Reading a nanobody interface on a dual specificity phosphatase

The surface this nanobody covers is a largely hydrophobic patch of strands and helix, bordered by loops. It belongs to a dual specificity phosphatase catalytic domain-containing protein from Neopterygii, and the sequence shown may be just one domain of it.

Target sequence: MGNGVNKVLPGLYLGNFKDARDREQLARHNITHILSIHDSAAPLLQEMTYLCIPAADLPTQNLTQYFKESISFMHESRLKGEGCLVHCTGHG

Starting nanobody: QVQLQESGGGLVQAGGSLRLSCVASGRTFSIFLTVWFRQAPGKERKFVAAILFDETGAAESVKGRFTISRDNAKNTVHLQMNSLKPEDTAVYYCHSIDFPRGKHYWGKGTQVTVSS

The predicted pose of the binder on its target:
């Protein structure tokens, strides 16, 4: 399967921007959390919980802060037995 | 430009072993989620194994034979491939996601060929 989400760890999925908007696929995998990492990250679907991290190649970005937030966010959904989708549509 | 560089591929007999490496070139960065994919000629790229901190995952077709690990001192992720089969023949790609920077990278791939 070259399209769609890849289950890379229990409850953790990796996909692209199209996957993040695909309500049927998200529901099929019980994905409730979306970690969006790109310049114009913003919540799209009302029923999803989002963490939006700006994609930046700036030396002043607080890498530790975003790292801790990302880890906590992914764990929150996985501890509930739900899925988290990570997508990074990187154009820097 | 930052690129991931895979190495360790080659030709090996069925039942043999290979150890692939994935290292970032160009600058130091933290690799938090690293995924190995493979692609056989004319087929779609398929998930092989992933590592996030100490947590690892593997596709059912390679579970028990392939082990993914990370060497923090060398900023390198490894894929130890044991009990290789002809169906493991493919180009193996390393994909890494840098959560703090919101970037993701692909390597150019390394060929693994397993003969009967």
């Amino acid at each position: 399967m070259g399209n769609g989400v890849n289950k890379v760890l229990p409850g953790l999925y990796l996909g692209n921007f199209k996957d993040a908007r695909d309500r049927e696929q998200l529901a099929r995998h019980n994905i409730t959390h979306i970690l969006s990492i790109h310049d114009s990250a913003a919540p799209l679907l009302q029923e999803m919980t989002y963490l939006c991290i700006p994609a930046a190649d700036l030396p002043t970005q607080n890498l530790t802060q975003y790292f801790k937030e990302s880890i906590s966010f992914m764990h929150e959904s996985r501890l509930k037995g739900e899925g988290c989708l990570v997508h990074c549509t990187g154009h820097g | 430009q930052v690129q991931l560089q895979e190495s360790g591929g080659g030709l090996v007999q069925a039942g043999g072993s290979l150890r692939l490496s994935c290292v970032a070139s160009g600058r130091t960065f933290s690799i938090f989620l690293t995924v190995w994919f493979r692609q056989a000629p004319g087929k779609e790229r398929k998930f092989v194994a992933a590592i996030l901190f100490d947590e690892t995952g593997a596709a059912e077709s390679v579970k028990g034979r392939f082990t993914i690990s990370r060497d923090n001192a060398k900023n390198t992720v490894h894929l130890q491939m044991n009990s290789l089969k002809p169906e493991d023949t493919a180009v193996y790609y390393c994909h890494s996601i840098d959560f703090p920077r919101g970037k993701h990278y692909w390597g150019k791939g390394t060929q693994v060929t397993v003969s009967s």

All structures and binding changes here come from a computational model, and none has been measured. Residues are numbered sequentially along each chain, without an antibody numbering scheme. Swaps are always in the binder, and target residues are identified as such. Each mutant is built on and compared with the reference, the best design so far.

What does L33D+R101G do to the starting nanobody? L33 in CDR1 grazes target V8, and R101 in CDR3 rests against target L63.

Prediction: A large loss of binding, with no reliable pose. A charge near hydrophobic surface or the removal of the arginine contact could be responsible, but the effects cannot be separated.

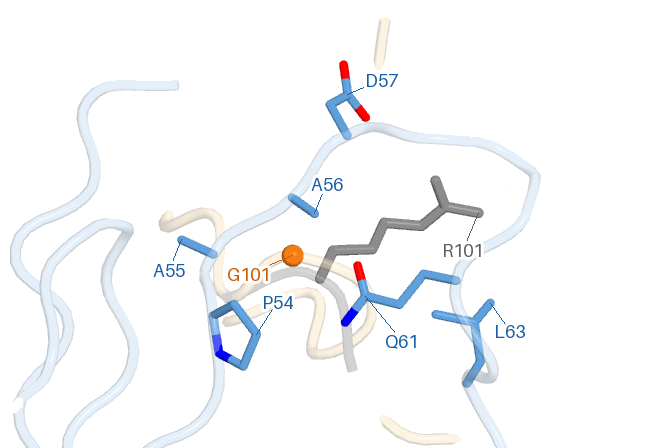
R101G overlaid on the reference pose near target D57, Q61 and L63, with the old side chain gray, the new orange and target residues blue. In every panel, a dashed line is a polar contact in that particular model; the text follows the consensus of the predictions, so the two can differ.

How does F32Y+G102P fare? F32 in CDR1 lies against target F67, while G102 in CDR3 skims target I37 and A55.

Prediction: This mutant is a poorer predicted binder. Y32 keeps the contact with target F67, and P102 sits more snugly on target I37 and A55, so the contacts do not explain the loss.

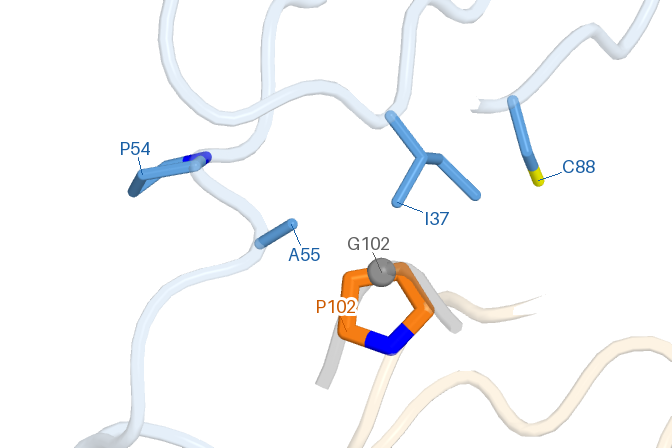
G102P beside target I37, P54, A55 and C88.

What happens with F99R? F99 in CDR3 sits among target L35, I37, S70, M74 and V86.

Prediction: The mutant is predicted to bind far worse and cannot be placed with confidence. This mostly nonpolar pocket probably offers little compensation for burying a charge.

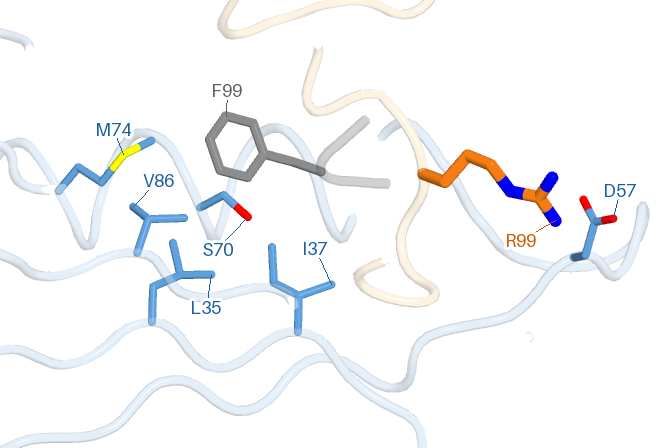
F99R overlaid on the reference pose among target L35, I37, M74 and V86.

What follows from R27K+I97A+F99L? R27 in CDR1 brushes target D57, I97 in CDR3 meets target L14, and F99 occupies its pocket.

Prediction: A large predicted loss, again without a dependable pose. Shrinking two hydrophobic CDR3 side chains together may remove too much packing, though R27K could also contribute.

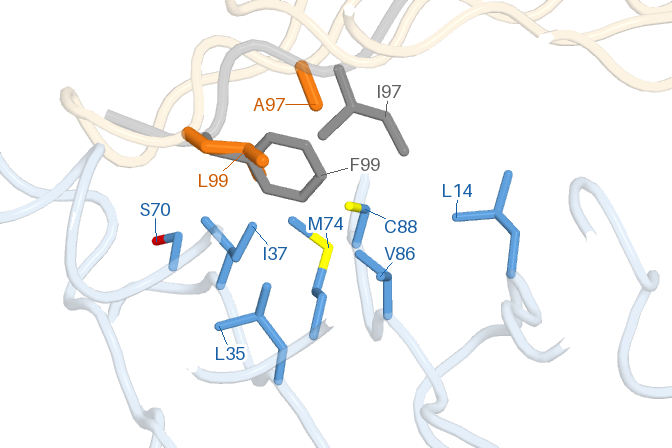
F99L and I97A with target L14, L35, I37 and V86.

How about F32H+G57E+P100L? F32 contacts target F67, G57 in CDR2 lightly touches target V8 and L9, and P100 in CDR3 leans on target L63 and F67.

Prediction: It is predicted to bind worse. H32 has no stable contact, E57 lies on target V8 and L9, and L100 keeps proline's partners. A carboxylate beside hydrophobic residues may be costly, but no swap is isolated.

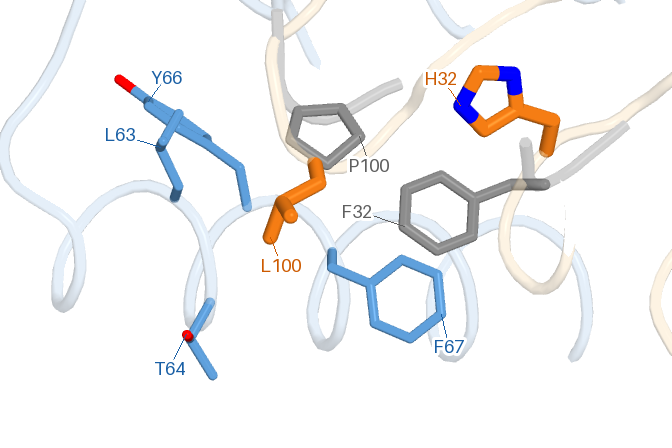
P100L and F32H near target L63, Y66 and F67.

What does F99L do alone? It replaces the ring lodged among target L35, I37, S70, M74 and V86.

Prediction: A loss in predicted binding. Leucine makes only glancing contact with target L35, I37, I53 and M74. Being hydrophobic seems insufficient when a side chain does not fill the pocket.

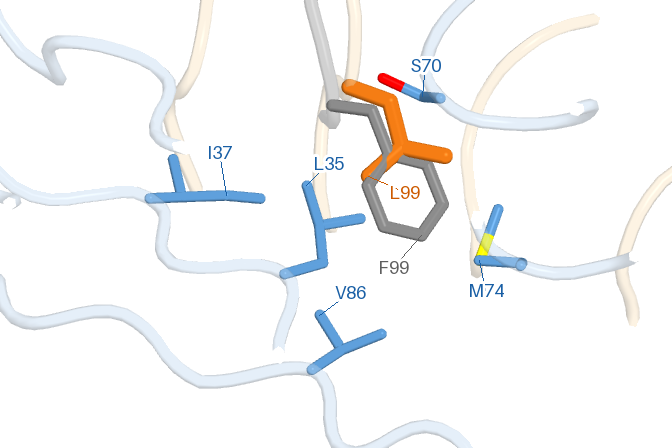
F99L among target L35, I37, S70, M74 and V86.

Where does F53I+I97M+F99R lead? F53 in CDR2 covers target F67 and I71, I97 touches target L14, and F99 sits in the pocket.

Prediction: This is a far poorer predicted binder, with no trustworthy pose. F99R alone has the same outcome, so little can be learned about its companions. The starting nanobody remains the reference.

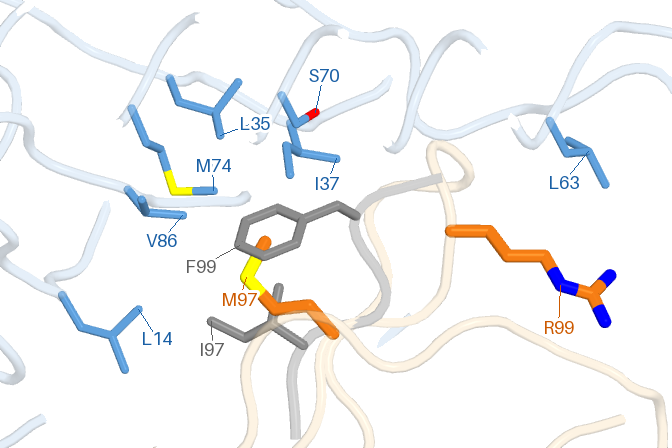
F99R and I97M with target L14, L35, I37 and M74.

What is the effect of I31D+F32N in CDR1? I31 has no consistent target partner, and F32 rests on target F67.

Prediction: The mutant is predicted to bind better and becomes the reference. D31 now meets target F67, while N32 has no lasting contact. The more polar loop may settle differently, but the contacts offer no clear explanation, and neither swap can be credited alone.

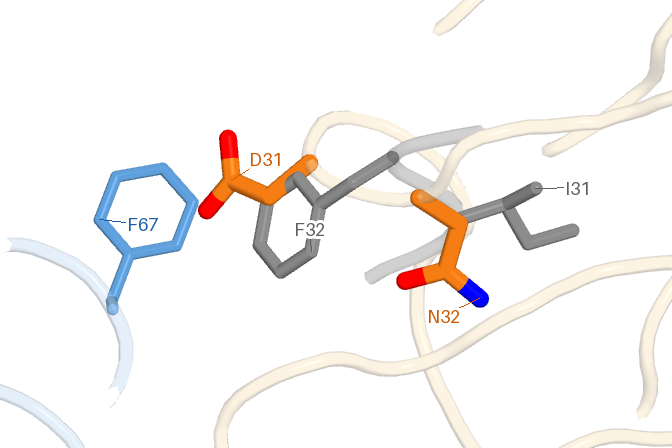
I31D and F32N near target F67, with the earlier binder overlaid on the mutant's pose.

How does P100G compare? P100 lies against target L63 and F67.

Prediction: A predicted gain, and the swap is carried forward. G100 forms backbone-to-backbone hydrogen bonds with target Q65 and Y66, and framework E44 picks up contact with target G2. Glycine has the backbone NH and flexibility that proline lacks, which probably lets the loop fit against the helix.

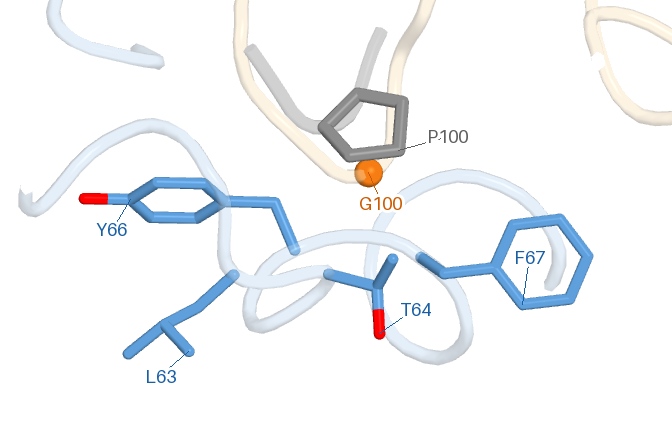
P100G beside target L63, T64, Y66 and F67.

What comes of G57Y? G57 only just reaches target V8 and L9.

Prediction: It is a poorer predicted binder, although Y57 lies across target K7, V8 and L9. The added contact does not explain this result, but the bulky ring may disturb how CDR2 sits.

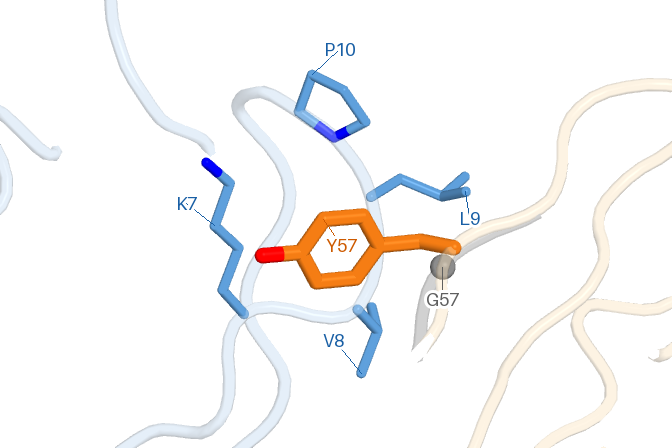
G57Y along target K7, V8, L9 and P10.

What does K103R change? K103 in CDR3 has faint contact with target I37, A56 and D57.

Prediction: Modelled binding is about the same, and the reference stays. R103 forms a salt bridge with target D57, but the cost of shedding water may offset the attraction.

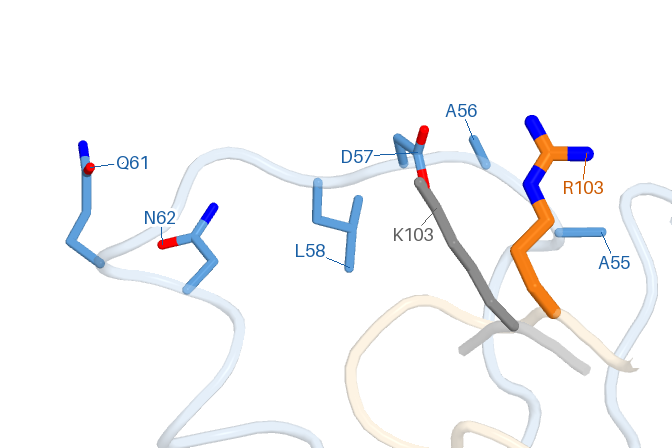
K103R near target A56, D57 and Q61.

How does F99W fare? The phenylalanine is surrounded by target L35, I37, S70, M74 and V86.

Prediction: The mutant is predicted to bind worse. W99 keeps most of these partners, trading target S70 for F67, while binder E44 loses a hydrogen bond to the backbone of target N3. The larger ring may shift the whole nanobody.

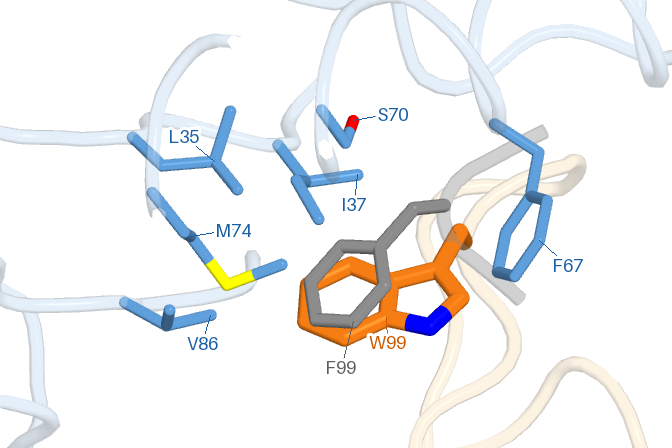
F99W among target L35, I37, F67, M74 and V86.

What about K103S? Here too the lysine starts out grazing target I37, A56 and D57.

Prediction: There is no appreciable change in predicted binding, and lysine is kept. S103 merely brushes target I37. Together with K103R, this suggests the position contributes little.

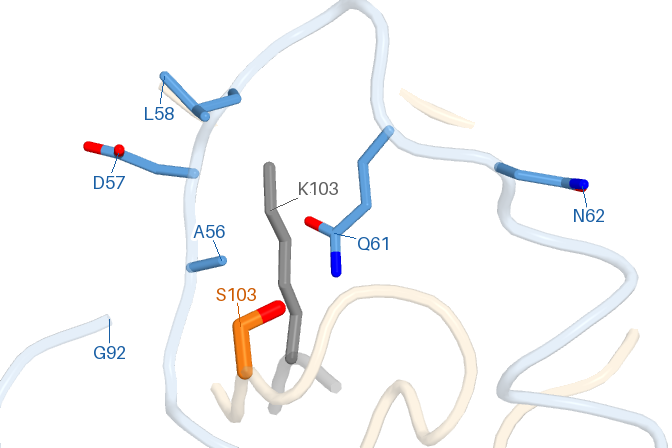
K103S near target A56, D57 and L58.

What happens with E55W? E55 in CDR2 rests on target L9 and forms a salt bridge with target R78.

Prediction: A predicted loss. W55 touches both residues but cannot pair with the arginine's charge, which is the likely cost.

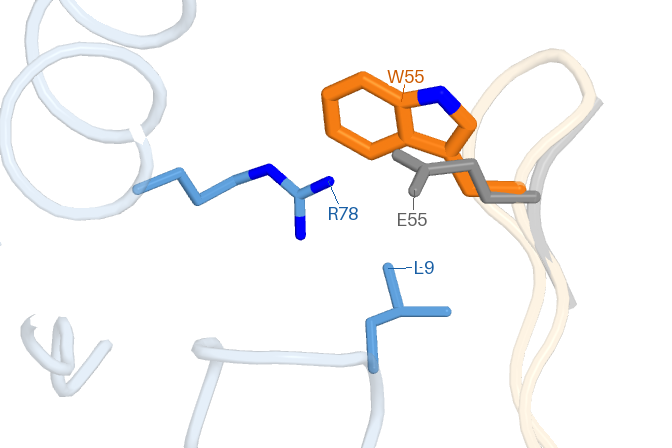
E55W with target L9 and R78.

How does F53L+G57N+H104D compare? F53 contacts target F67 and I71, and G57 skims target V8 and L9. H104 in CDR3 meets target C88 and hydrogen bonds to the backbone of target T89.

Prediction: This is a better predicted binder, and all three swaps enter the reference. L53 retains target I71, and D104 retains target C88 without histidine's hydrogen bond. N57 lies on target V8 and L9 and hydrogen bonds to the V8 backbone. Elsewhere, binder V35 gains contact with target V8, binder L52 reaches target I71, and the G100 backbone hydrogen bonds to target Q61. The asparagine's bond plausibly helps, though its share is unknown.

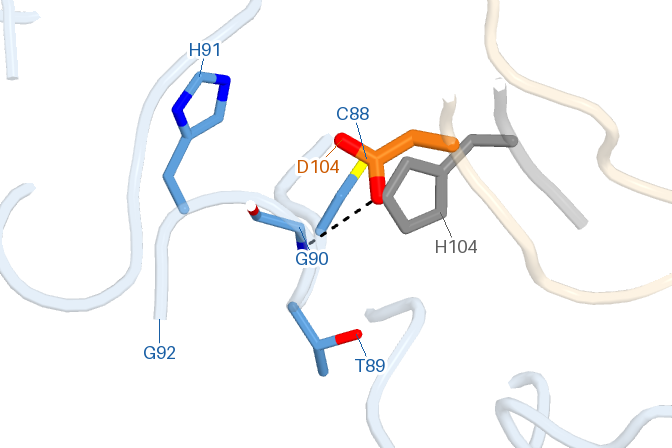
H104D beside target C88, T89 and G90.

What follows from D31A+L33I+E55I? D31 touches target F67, L33 grazes target V8 and L12, and E55 contacts target L9 while pairing with target R78.

Prediction: It is predicted to bind far worse. A31 still meets target F67, but I33 only brushes target L12, and I55 only skims target L9 and P10. Binder L53 loses target I71, and F99 loses target V86. The missing salt bridge is a likely contributor, as with E55W, although the other swaps may add to the loss.

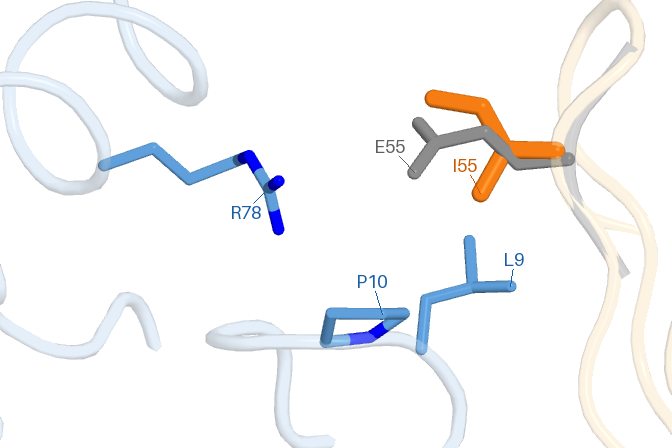
E55I near target L9, P10 and R78.

What does N57D+I97L+G102H do? N57 rests on target V8 and L9 and bonds to the V8 backbone, I97 contacts target L14 and C88, and G102 lightly touches target I37, I53, P54, A55 and Q61.

Prediction: A loss in predicted binding. Binder D57 keeps only target L9, L97 trades target L14 for I37, and H102 presses on target I53, L58 and Y66. The bond from G100 to target Q61 also disappears. Aspartate lacks asparagine's hydrogen bond donor, and histidine may crowd the loop, but the causes remain entangled.

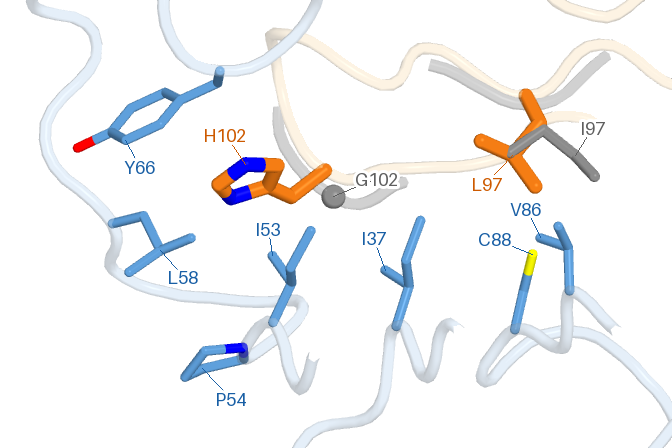
G102H and I97L with target I37, I53, L58, Y66 and C88.

How about I97Y? I97 sits against target L14 and C88.

Prediction: The mutant is a poorer predicted binder. Y97 keeps both partners and adds target V86. Binder N32 gains target F67 and binder L33 gains target L14, but binder F37 loses target L14 and N57 no longer rests on target V8. The larger side chain seems to rearrange packing that already fits.

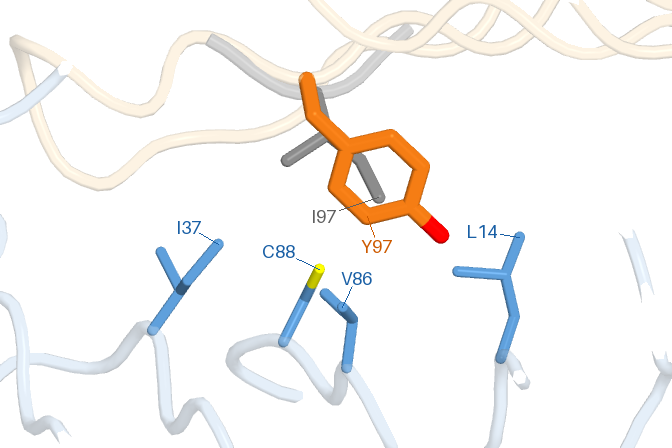
I97Y among target L14, I37, V86 and C88.

The best design overall carries I31D+F32N+F53L+G57N+P100G+H104D. It is predicted to bind far better than the starting nanobody, and its interface is modelled with confidence.

Final sequence: QVQLQESGGGLVQAGGSLRLSCVASGRTFSDNLTVWFRQAPGKERKFVAAILLDETNAAESVKGRFTISRDNAKNTVHLQMNSLKPEDTAVYYCHSIDFGRGKDYWGKGTQVTVSS

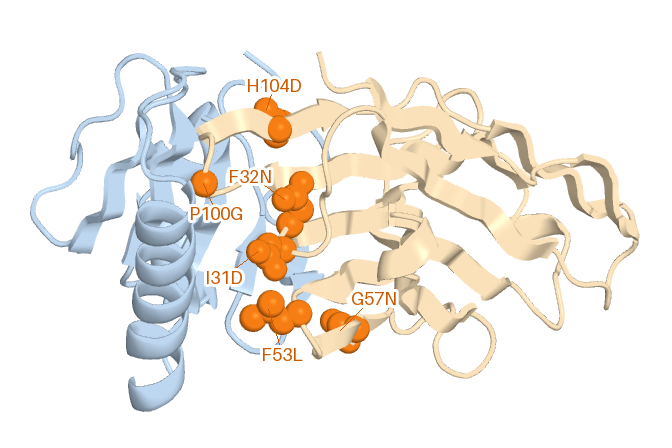
The whole final complex, with the target pale blue, the binder pale orange and side chains that differ from the start as orange spheres.

The predictions favor a hydrophobic center of the right size. Binder position 99 does best as phenylalanine, enclosed by target L35, I37, F67, S70, M74 and V86, with isoleucine at 97 against target L14 and C88. Binder V35, F47 and A50 cover target V8, binder F37 meets target L14, and L52 spans target L9, I71 and M74, although these positions are not varied.

Around that center, the predictions favor glutamate at binder 55 to pair with target R78 and glycine at 100 for backbone hydrogen bonding. Asparagine at binder 57, bonded to the target V8 backbone, is favored in company with L53 and D104, and D31 with N32 is likewise supported only as a pair. Position 103 tolerates lysine, arginine or serine. The changes to avoid are a charged, smaller or larger residue at 99, tyrosine at binder 57 or 97, and loss of the acid at binder 55.